The target is a transcriptional regulatory protein from Blautia.

Target sequence: MIKKVLDGKFSSSISFWNENRIYKSGGGIHMKYVFPEYKENVVLGNGKLQLNPMSYQVIYEGKEIDLTPREFEVLYLLALKPNWVMPKTNIYHSVWGIHYHDNQIPYRTVEYVIWKIRKKMGYDIIETLVNVGYRLKKL

Starting binder: DPFPGLNFSDEELASFLKFSQDELAALRAMLAAETSSERRAVLQAQIADQEHEVSEMKDVIVEYKAAR

Co-folded model of the target and the binder:
């Protein structure tokens, strides 16, 4: 399974946000998409947190928050499954994909991005479950 | 204070930045090989977003080192 994904590396970086841009068909042909696949807005806490994945817009407590693409993608992933504790490796693979020949730093990279989100939005946005992963705090 | 419970080494911070810079380089290489005007426009927007992320990461790393 992992070897098969790594053997597909010539299709570029594969992640939750970029999967539809590049793929391998049965003939080895790469198909290019002009636009990302539609993704639904997430609205939590009676509007306290609003995420628009098509525009990468975040509104939190009535204010627009300037997140980088990776910060938005991590936050959106957690917001899609607000009751789930997301392991660091799953967050990494969902957002960054699996890179052949990359030095994978799955949990430190995720920890760094979570730290940046908290710096911008406060410590009450994301819950750490030690040795398990992260979950969006109840809004 | 702004960085409670986290201790990133200089090597780790450099690695985060390098990874983001490598991702930007990959996007630029994809743009250079792309011939579809619509696909090029998407890549250009993604490149602009990645340039912003790299620039912000440089600033954040400077701030982090100054505060520790």
């Amino acid at each position: 399974m992992i070897k098969k994904v790594l053997d597909g590396k010539f299709s570029s970086s594969i992640s939750f946000w970029n999967e539809n841009r590049i793929y391998k068909s049965g003939g080895g042909i790469h198909m290019k998409y002009v636009f990302p696949e539609y993704k639904e807005n997430v609205v939590l806490g009676n509007g306290k947190l609003q995420l628009n994945p098509m525009s990468y817009q975040v509104i939190y407590e009535g204010k627009e928050i300037d997140l980088t693409p990776r910060e938005f993608e991590v936050l959106y992933l957690l917001a899609l499954k607000p009751n789930w504790v997301m392991p660091k490796t799953n967050i990494y693979h969902s957002v960054w994909g699996i890179h052949y020949h990359d030095n994978q730093i799955p949990y430190r990279t995720v920890e760094y991005v979570i730290w940046k989100i908290r710096k911008k939005m406060g410590y009450d946005i994301i819950e750490t479950l030690v040795n398990v992963g992260y979950r969006l705090k109840k809004l | 204070d702004p960085f409670p419970g986290l201790n990133f080494s200089d090597e780790e911070l450099a690695s985060f930045l390098k990874f983001s810079q490598d991702e930007l380089a990959a996007l630029r290489a994809m743009l250079a090989a792309e011939t579809s005007s619509e696909r090029r426009a998407v890549l250009q927007a993604q490149i602009a977003d990645q340039e912003h992320e790299v620039s912000e990461m440089k600033d954040v790393i400077v701030e982090y080192k100054a505060a520790r």

All structures and effects on binding described here are a model's predictions, plausible but not measured.

## Variant 1: F3I + E53Y

In the starting binder, F3 lies in the N-terminal loop against target W115 and K119. E53, on helix 2, rests on target T68, P69 and R70 and hydrogen-bonds to the R70 backbone.

The modelled interface deteriorates sharply, and the starting design remains the incumbent, the best so far. The model cannot place the variant reliably. A bulky tyrosine may fit poorly where a carboxylate meets the target backbone, though the lost ring at position 3 could also matter.

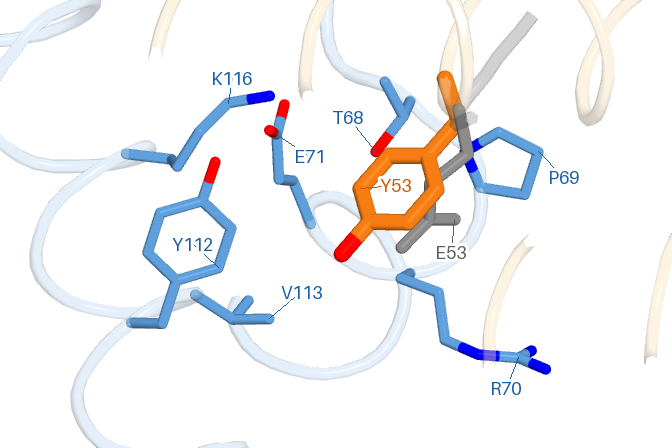
E53Y, with the old side chain in gray, the new one in orange, and target residues including T68, P69 and R70 in blue. These views use one predicted model apiece and draw its polar contacts as dashes; a bond that most other predictions lack is treated as absent in the text.

## Variant 2: R39L + E53K

Both mutations fall on helix 2, where R39 only grazes target Y33 and E53 lies against target T68, P69 and R70.

By the model, this variant is far less likely to bind, and it is dropped. No dependable pose emerges. Charge reversal is the likelier cause, since it would put a positive lysine beside target R70.

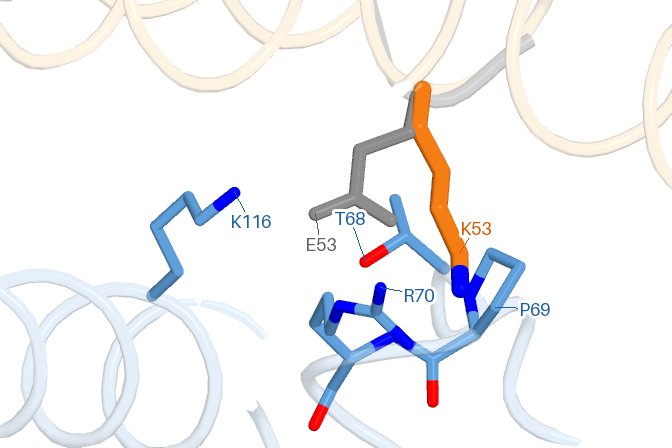
E53K, overlaid on the earlier pose, with target T68, P69, R70 and K116.

## Variant 3: E23Q + Y64D

E23, on the binder's helix 1, forms a salt bridge with target R70. Y64, near the end of helix 2, leans on target W115.

The incumbent stays, as the modelled interface deteriorates badly and the binder's placement becomes uncertain. Aspartate is probably a poor substitute for an aromatic ring beside tryptophan. Glutamine also gives up the salt bridge, but this pair cannot show whether that matters.

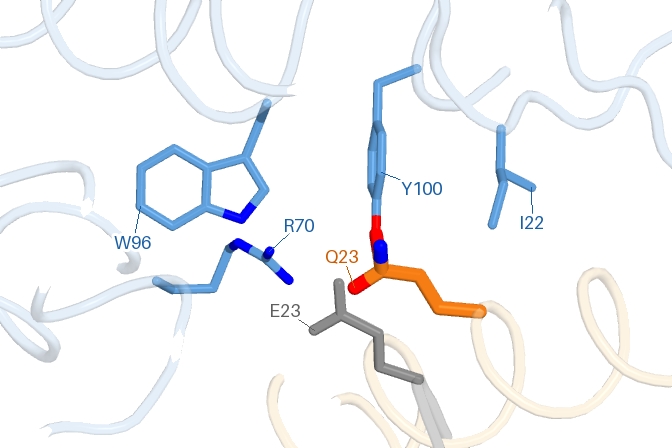
E23Q among target I22, R70, W96 and Y100.

## Variant 4: F16I + M30Q

On helix 1, F16 sits against target R108, T109 and Y112, while M30 touches target I22.

The modelled interface improves, and this variant becomes the incumbent. I16 keeps the same partners, and Q30 now meets target M31. The binder shifts, so that its F19 gains target P106 and T109 and its F8 trades target W115 for E111. The smaller isoleucine may let helix 1 settle more comfortably, although either mutation could be responsible.

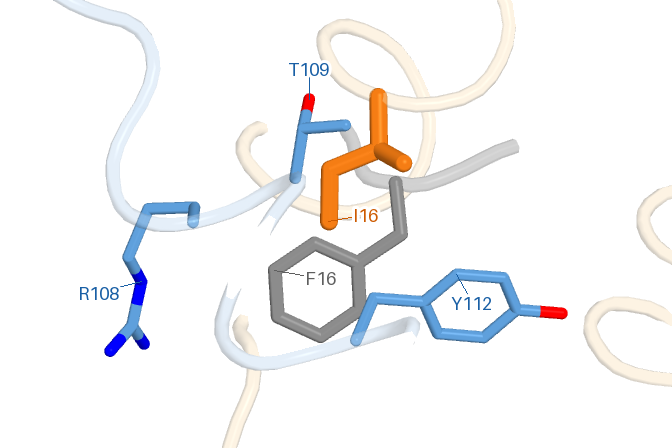
F16I beside target R108, T109 and Y112.

## Variant 5: E38H + E56K

E38, on helix 2, has no lasting contact with the target. Farther along, the incumbent's E56 forms salt bridges with target K116 and K120, while lying near the like-charged target E71.

The model makes this variant less likely to bind, so neither mutation is kept. H38 still has no steady partner, K56 sits near target K120, and binder F19 loses target Y100 as the pose moves. Exchanging salt bridges for repulsion probably costs more than is gained by removing an acid near target E71.

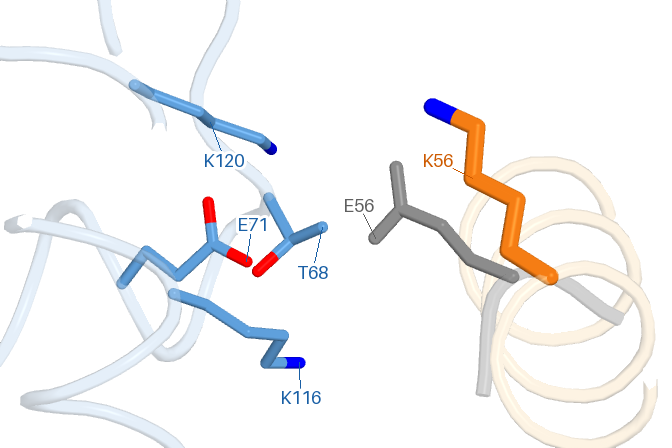
E56K with target T68, E71, K116 and K120.

## Variant 6: F19Y + E53P + E56K

F19, on helix 1, nestles among target Y92, W96, Y100, P106 and T109. On helix 2, E53 touches target T68 and E56 pairs with target K116 and K120.

Here the modelled interface deteriorates severely, leaving no trustworthy pose, and the incumbent stands. Each mutation is a suspect: proline disrupts helices, lysine reverses a paired charge, and tyrosine brings a hydroxyl into largely nonpolar surroundings.

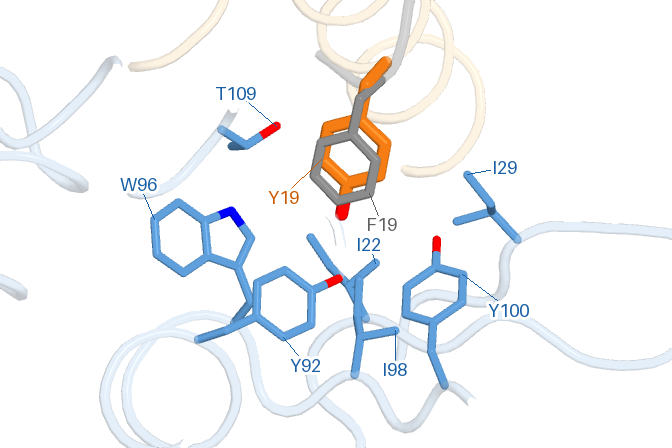
F19Y, superimposed on the earlier pose, with target residues including Y92, W96, Y100 and T109.

## Variant 7: R39I + V42K

R39 and V42 lie about a turn apart on helix 2, and both touch target Y33.

The modelled interface is essentially unchanged, and the incumbent is retained. I39 only brushes target Y33, while K42 maintains contact, perhaps through the hydrocarbon part of its side chain. This patch seems tolerant of quite different chemistry.

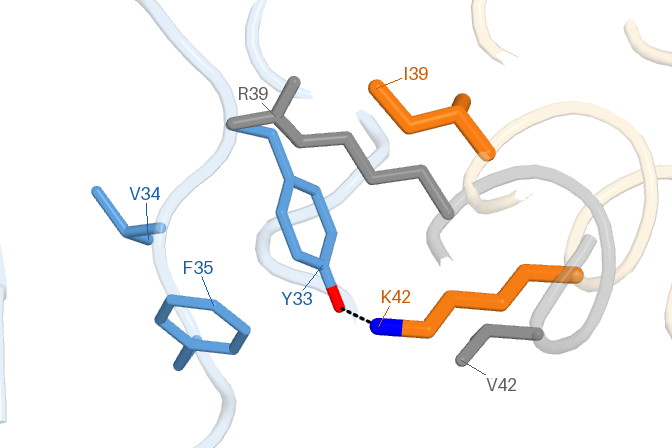
R39I + V42K near target Y33, V34 and F35.

## Variant 8: D22S + E23L

Of these neighbors on helix 1, D22 has no steady partner and E23 makes the salt bridge to target R70.

By the model, binding is about as likely as before, so the pair is not adopted. S22 grazes target I29, and L23 lightly touches target I22, M31, R70 and W96. In the shifted pose, binder L27 and Q46 reach target Y33, but F19 loses target Y100 and E56 its bridge to target K116. The charge at position 23 therefore looks dispensable, with gains and losses perhaps cancelling.

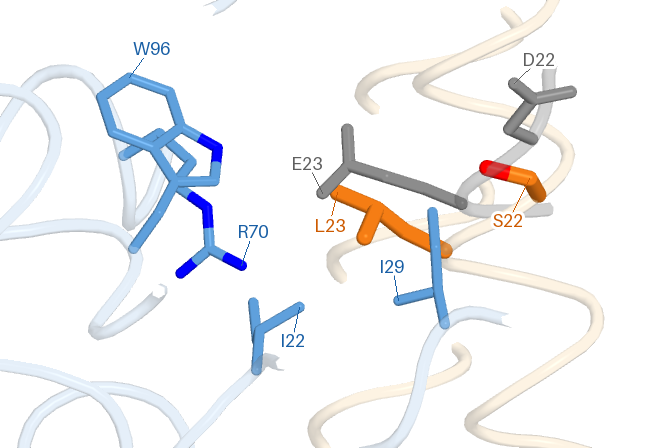
D22S + E23L with target I22, I29, R70 and W96.

## Variant 9: N7P + E56W

N7, in the binder's loop, makes a backbone hydrogen bond with target R108. E56 bridges from helix 2 to target K116 and K120.

This variant is much less likely to bind, by the model, and is discarded without a reliable pose. Proline may bend the loop away from its hydrogen bond, and tryptophan cannot replace an acid between lysines. Their shares of the damage cannot be separated.

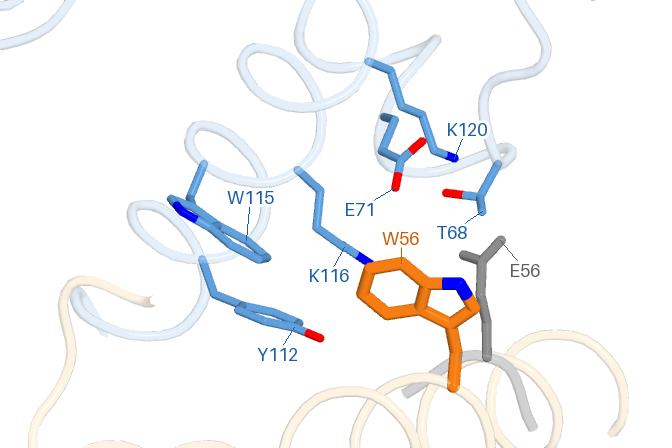
E56W amid target residues including E71, W115, K116 and K120.

## Variant 10: E12M + R39S

E12, early in helix 1, forms a salt bridge with target R108, and R39 on helix 2 rests on target Y33.

The modelled interface deteriorates, and the incumbent holds. M12 still touches target R108 but offers no charge, S39 has no steady contact, and binder F8 slips off target R108. Since variant 7 tolerates replacing R39, the missing salt bridge is the more plausible cause.

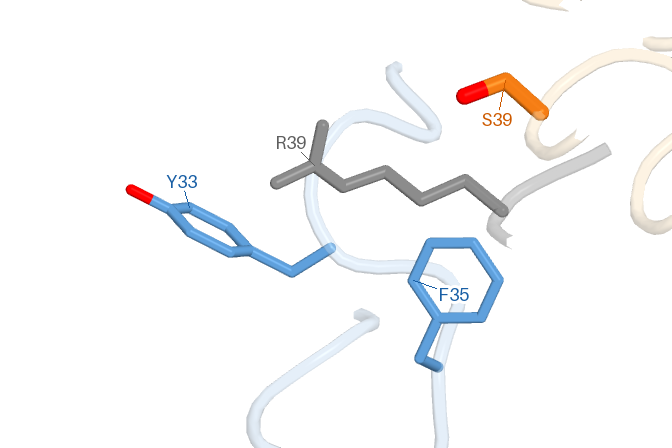
R39S near target Y33 and F35.

## Variant 11: F19L + Q30M

On helix 1, F19 contacts target Y92, W96, Y100, P106 and T109. Q30, which touches target M31, returns to its original methionine.

The modelled interface holds about level, and the incumbent stays. L19 retains only target P106, M30 finds no lasting partner, and binder P4 leaves target Y123. The contacts do not explain why so much lost packing costs so little.

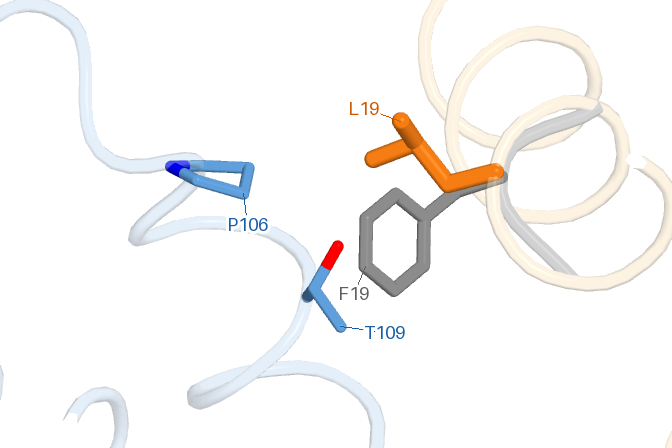
F19L with target P106 and T109, the old binder overlaid on the new pose.

## Variant 12: I16Y + E38L

I16 faces target R108, T109 and Y112 from helix 1, whereas E38 on helix 2 makes no steady contact.

Binding becomes far less likely, by the model, and the variant is set aside with its pose unresolved. Position 16 is the stronger suspect. The starting design accommodates phenylalanine there, so a ring alone is unlikely to be the problem; tyrosine's added hydroxyl may lack room or a hydrogen-bond partner.

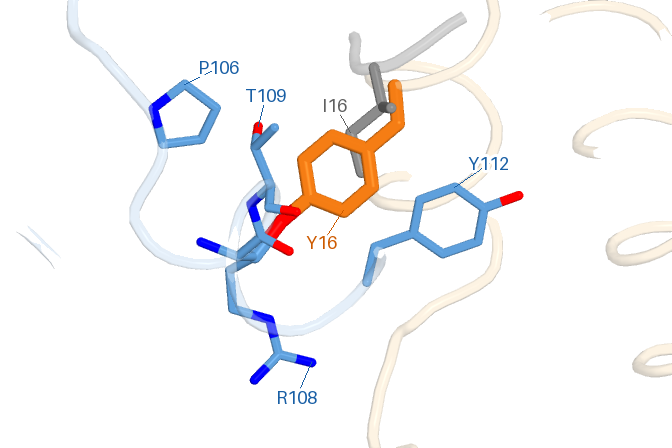
I16Y beside target P106, R108, T109 and Y112.

## Variant 13: E53L + V60A

Along helix 2, E53 touches target T68 and V60 lies against target W115.

The modelled interface deteriorates greatly, so both mutations are abandoned. There is no convincing pose to inspect. Leucine removes an acid from the neighborhood of target R70 and K116, while alanine probably covers less of target W115. Either could contribute.

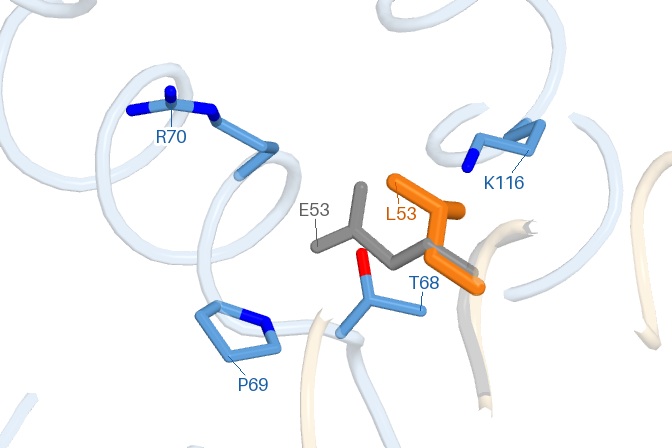
E53L, laid over the earlier pose, with target T68, P69, R70 and K116.

## Variant 14: E23W + V60F

E23 on helix 1 still pairs with target R70, and V60 on helix 2 still contacts target W115.

The modelled interface improves greatly, making this the new incumbent. W23 lies against target W96 and I98, and F60 spans target Y112 and W115. As the pose adjusts, binder P2 and M57 gain backbone hydrogen bonds with target W115 and Y112, respectively, and binder L6 reaches target E111. Binder F8 and I16 lose target Y112, and F8 also leaves target E111.

Large rings plausibly cover the target's aromatic patches better than glutamate and valine do. The credit belongs to the pair, since neither is tested alone.

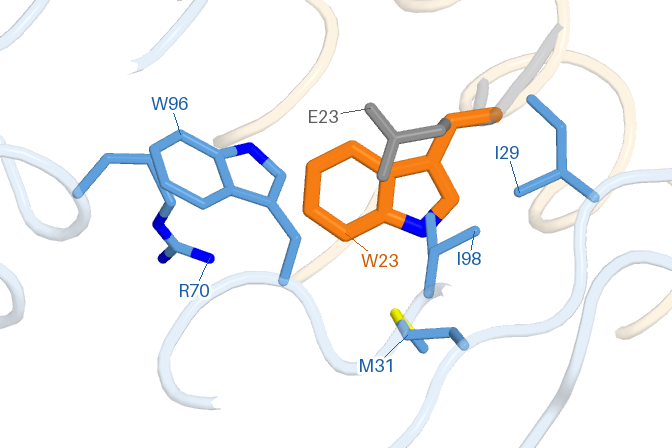
E23W with target I29, M31, R70, W96 and I98, the old binder superimposed on the new pose.

## Variant 15: E53V + F60Y

In the new incumbent, helix 2 offers E53 in a salt bridge to target K116, and F60 to target Y112 and W115.

The model finds this variant far less likely to bind and settles on no firm pose, so the incumbent remains. Valine removes the charge and favors helices less than glutamate does, while tyrosine may bury an unpaired hydroxyl. The repeated losses with E53 mutations cast suspicion on E53V without clearing F60Y.

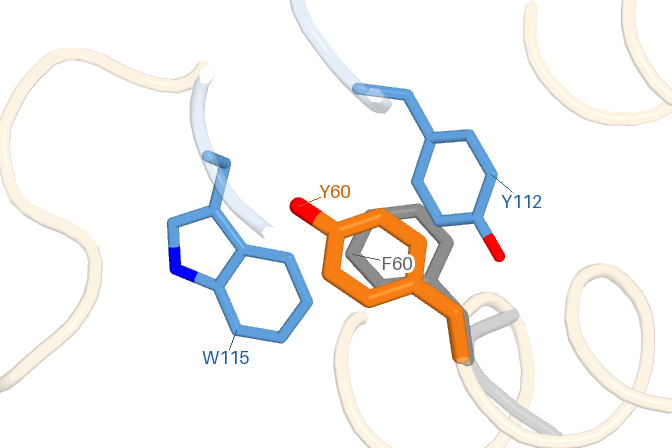
F60Y, overlaid on the earlier pose, beside target Y112 and W115.

## Variant 16: P2E + E12D + M57F

P2, in the binder's loop, has a backbone hydrogen bond with target W115. E12 on helix 1 forms a salt bridge with target R108. M57 on helix 2 meets target Y112 through both packing and a backbone hydrogen bond.

The modelled interface improves, and all three mutations pass into the incumbent. E2 only skims target W115, D12 preserves the salt bridge, and F57 rests on target Y112. Binder F8 regains target E111 and Y112, and F19 exchanges target Y100 for H99. Meanwhile, binder W23 loses target I98, and E53 its bridge to target K116. Better aromatic packing around target Y112 may outweigh these losses, but no single mutation is isolated.

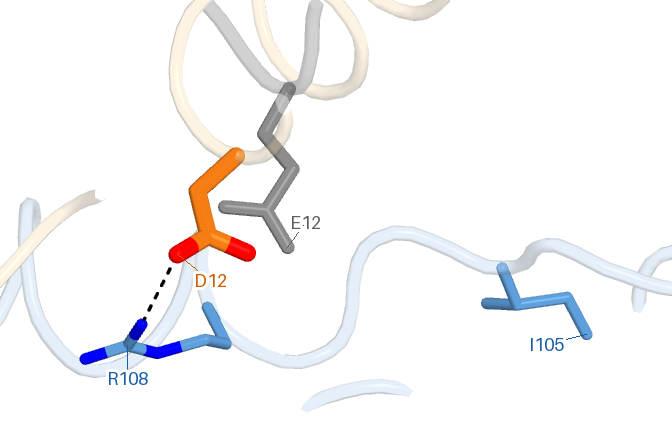
E12D next to target I105 and R108.

## Variant 17: A29K + L43F

A29 on helix 1 has no lasting target contact, and L43 on helix 2 just reaches target M31.

By the model, the chance of binding hardly changes, and the incumbent is kept. K29 remains without a partner, while F43 meets target Y33. Binder W23 gains target I22 and M31, and Q30 hydrogen-bonds to the target's M31 backbone, but binder I16 loses target R108. The shift seems to redistribute contact without a net benefit.

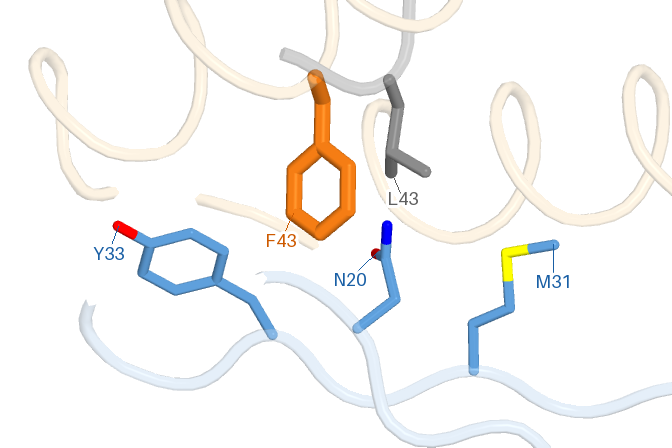
L43F with target N20, M31 and Y33.

## The final design

The best design is variant 16, far more likely to bind than the start, by the model. It carries P2E + E12D + F16I + E23W + M30Q + M57F + V60F.

Final binder: DEFPGLNFSDEDLASILKFSQDWLAALRAQLAAETSSERRAVLQAQIADQEHEVSEFKDFIVEYKAAR

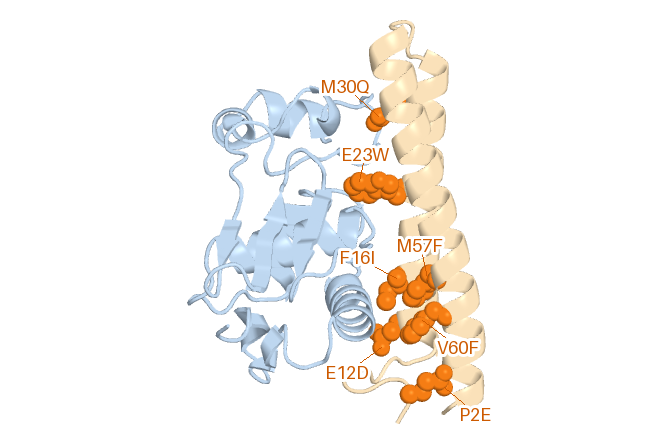
The final complex, with the target in pale blue, the binder in pale orange and side chains that differ from the start as orange spheres.

## What this target wants

The predictions favor nonpolar, often aromatic, side chains over the target's aromatic patches. Binder F57 and F60, together with loop residues F3, L6 and F8, cover the region around target Y112 and W115. Binder W23 lies on target R70, W96 and H99. Nearby, binder F19 meets target Y92, H99 and P106, though leucine appears tolerable there. At position 16, a compact hydrophobic residue such as isoleucine suits target R108 and T109.

They also favor acids facing the target's basic residues: aspartate or glutamate at binder position 12 for target R108, glutamate at 53 for target R70, and glutamate at 56 for target K116. Every variant that replaces E53 is far less likely to bind, by the model, although each carries other mutations too. Changes at binder positions 39, 42 and 43, near target Y33, bring no predicted gain.

Because mutations always come in groups, the warnings are inferences as well. The predictions argue against removing or reversing those acids, placing tyrosine at 16 or 60, putting small or charged residues at 60 or 64 opposite target W115, and introducing proline at 7 or 53.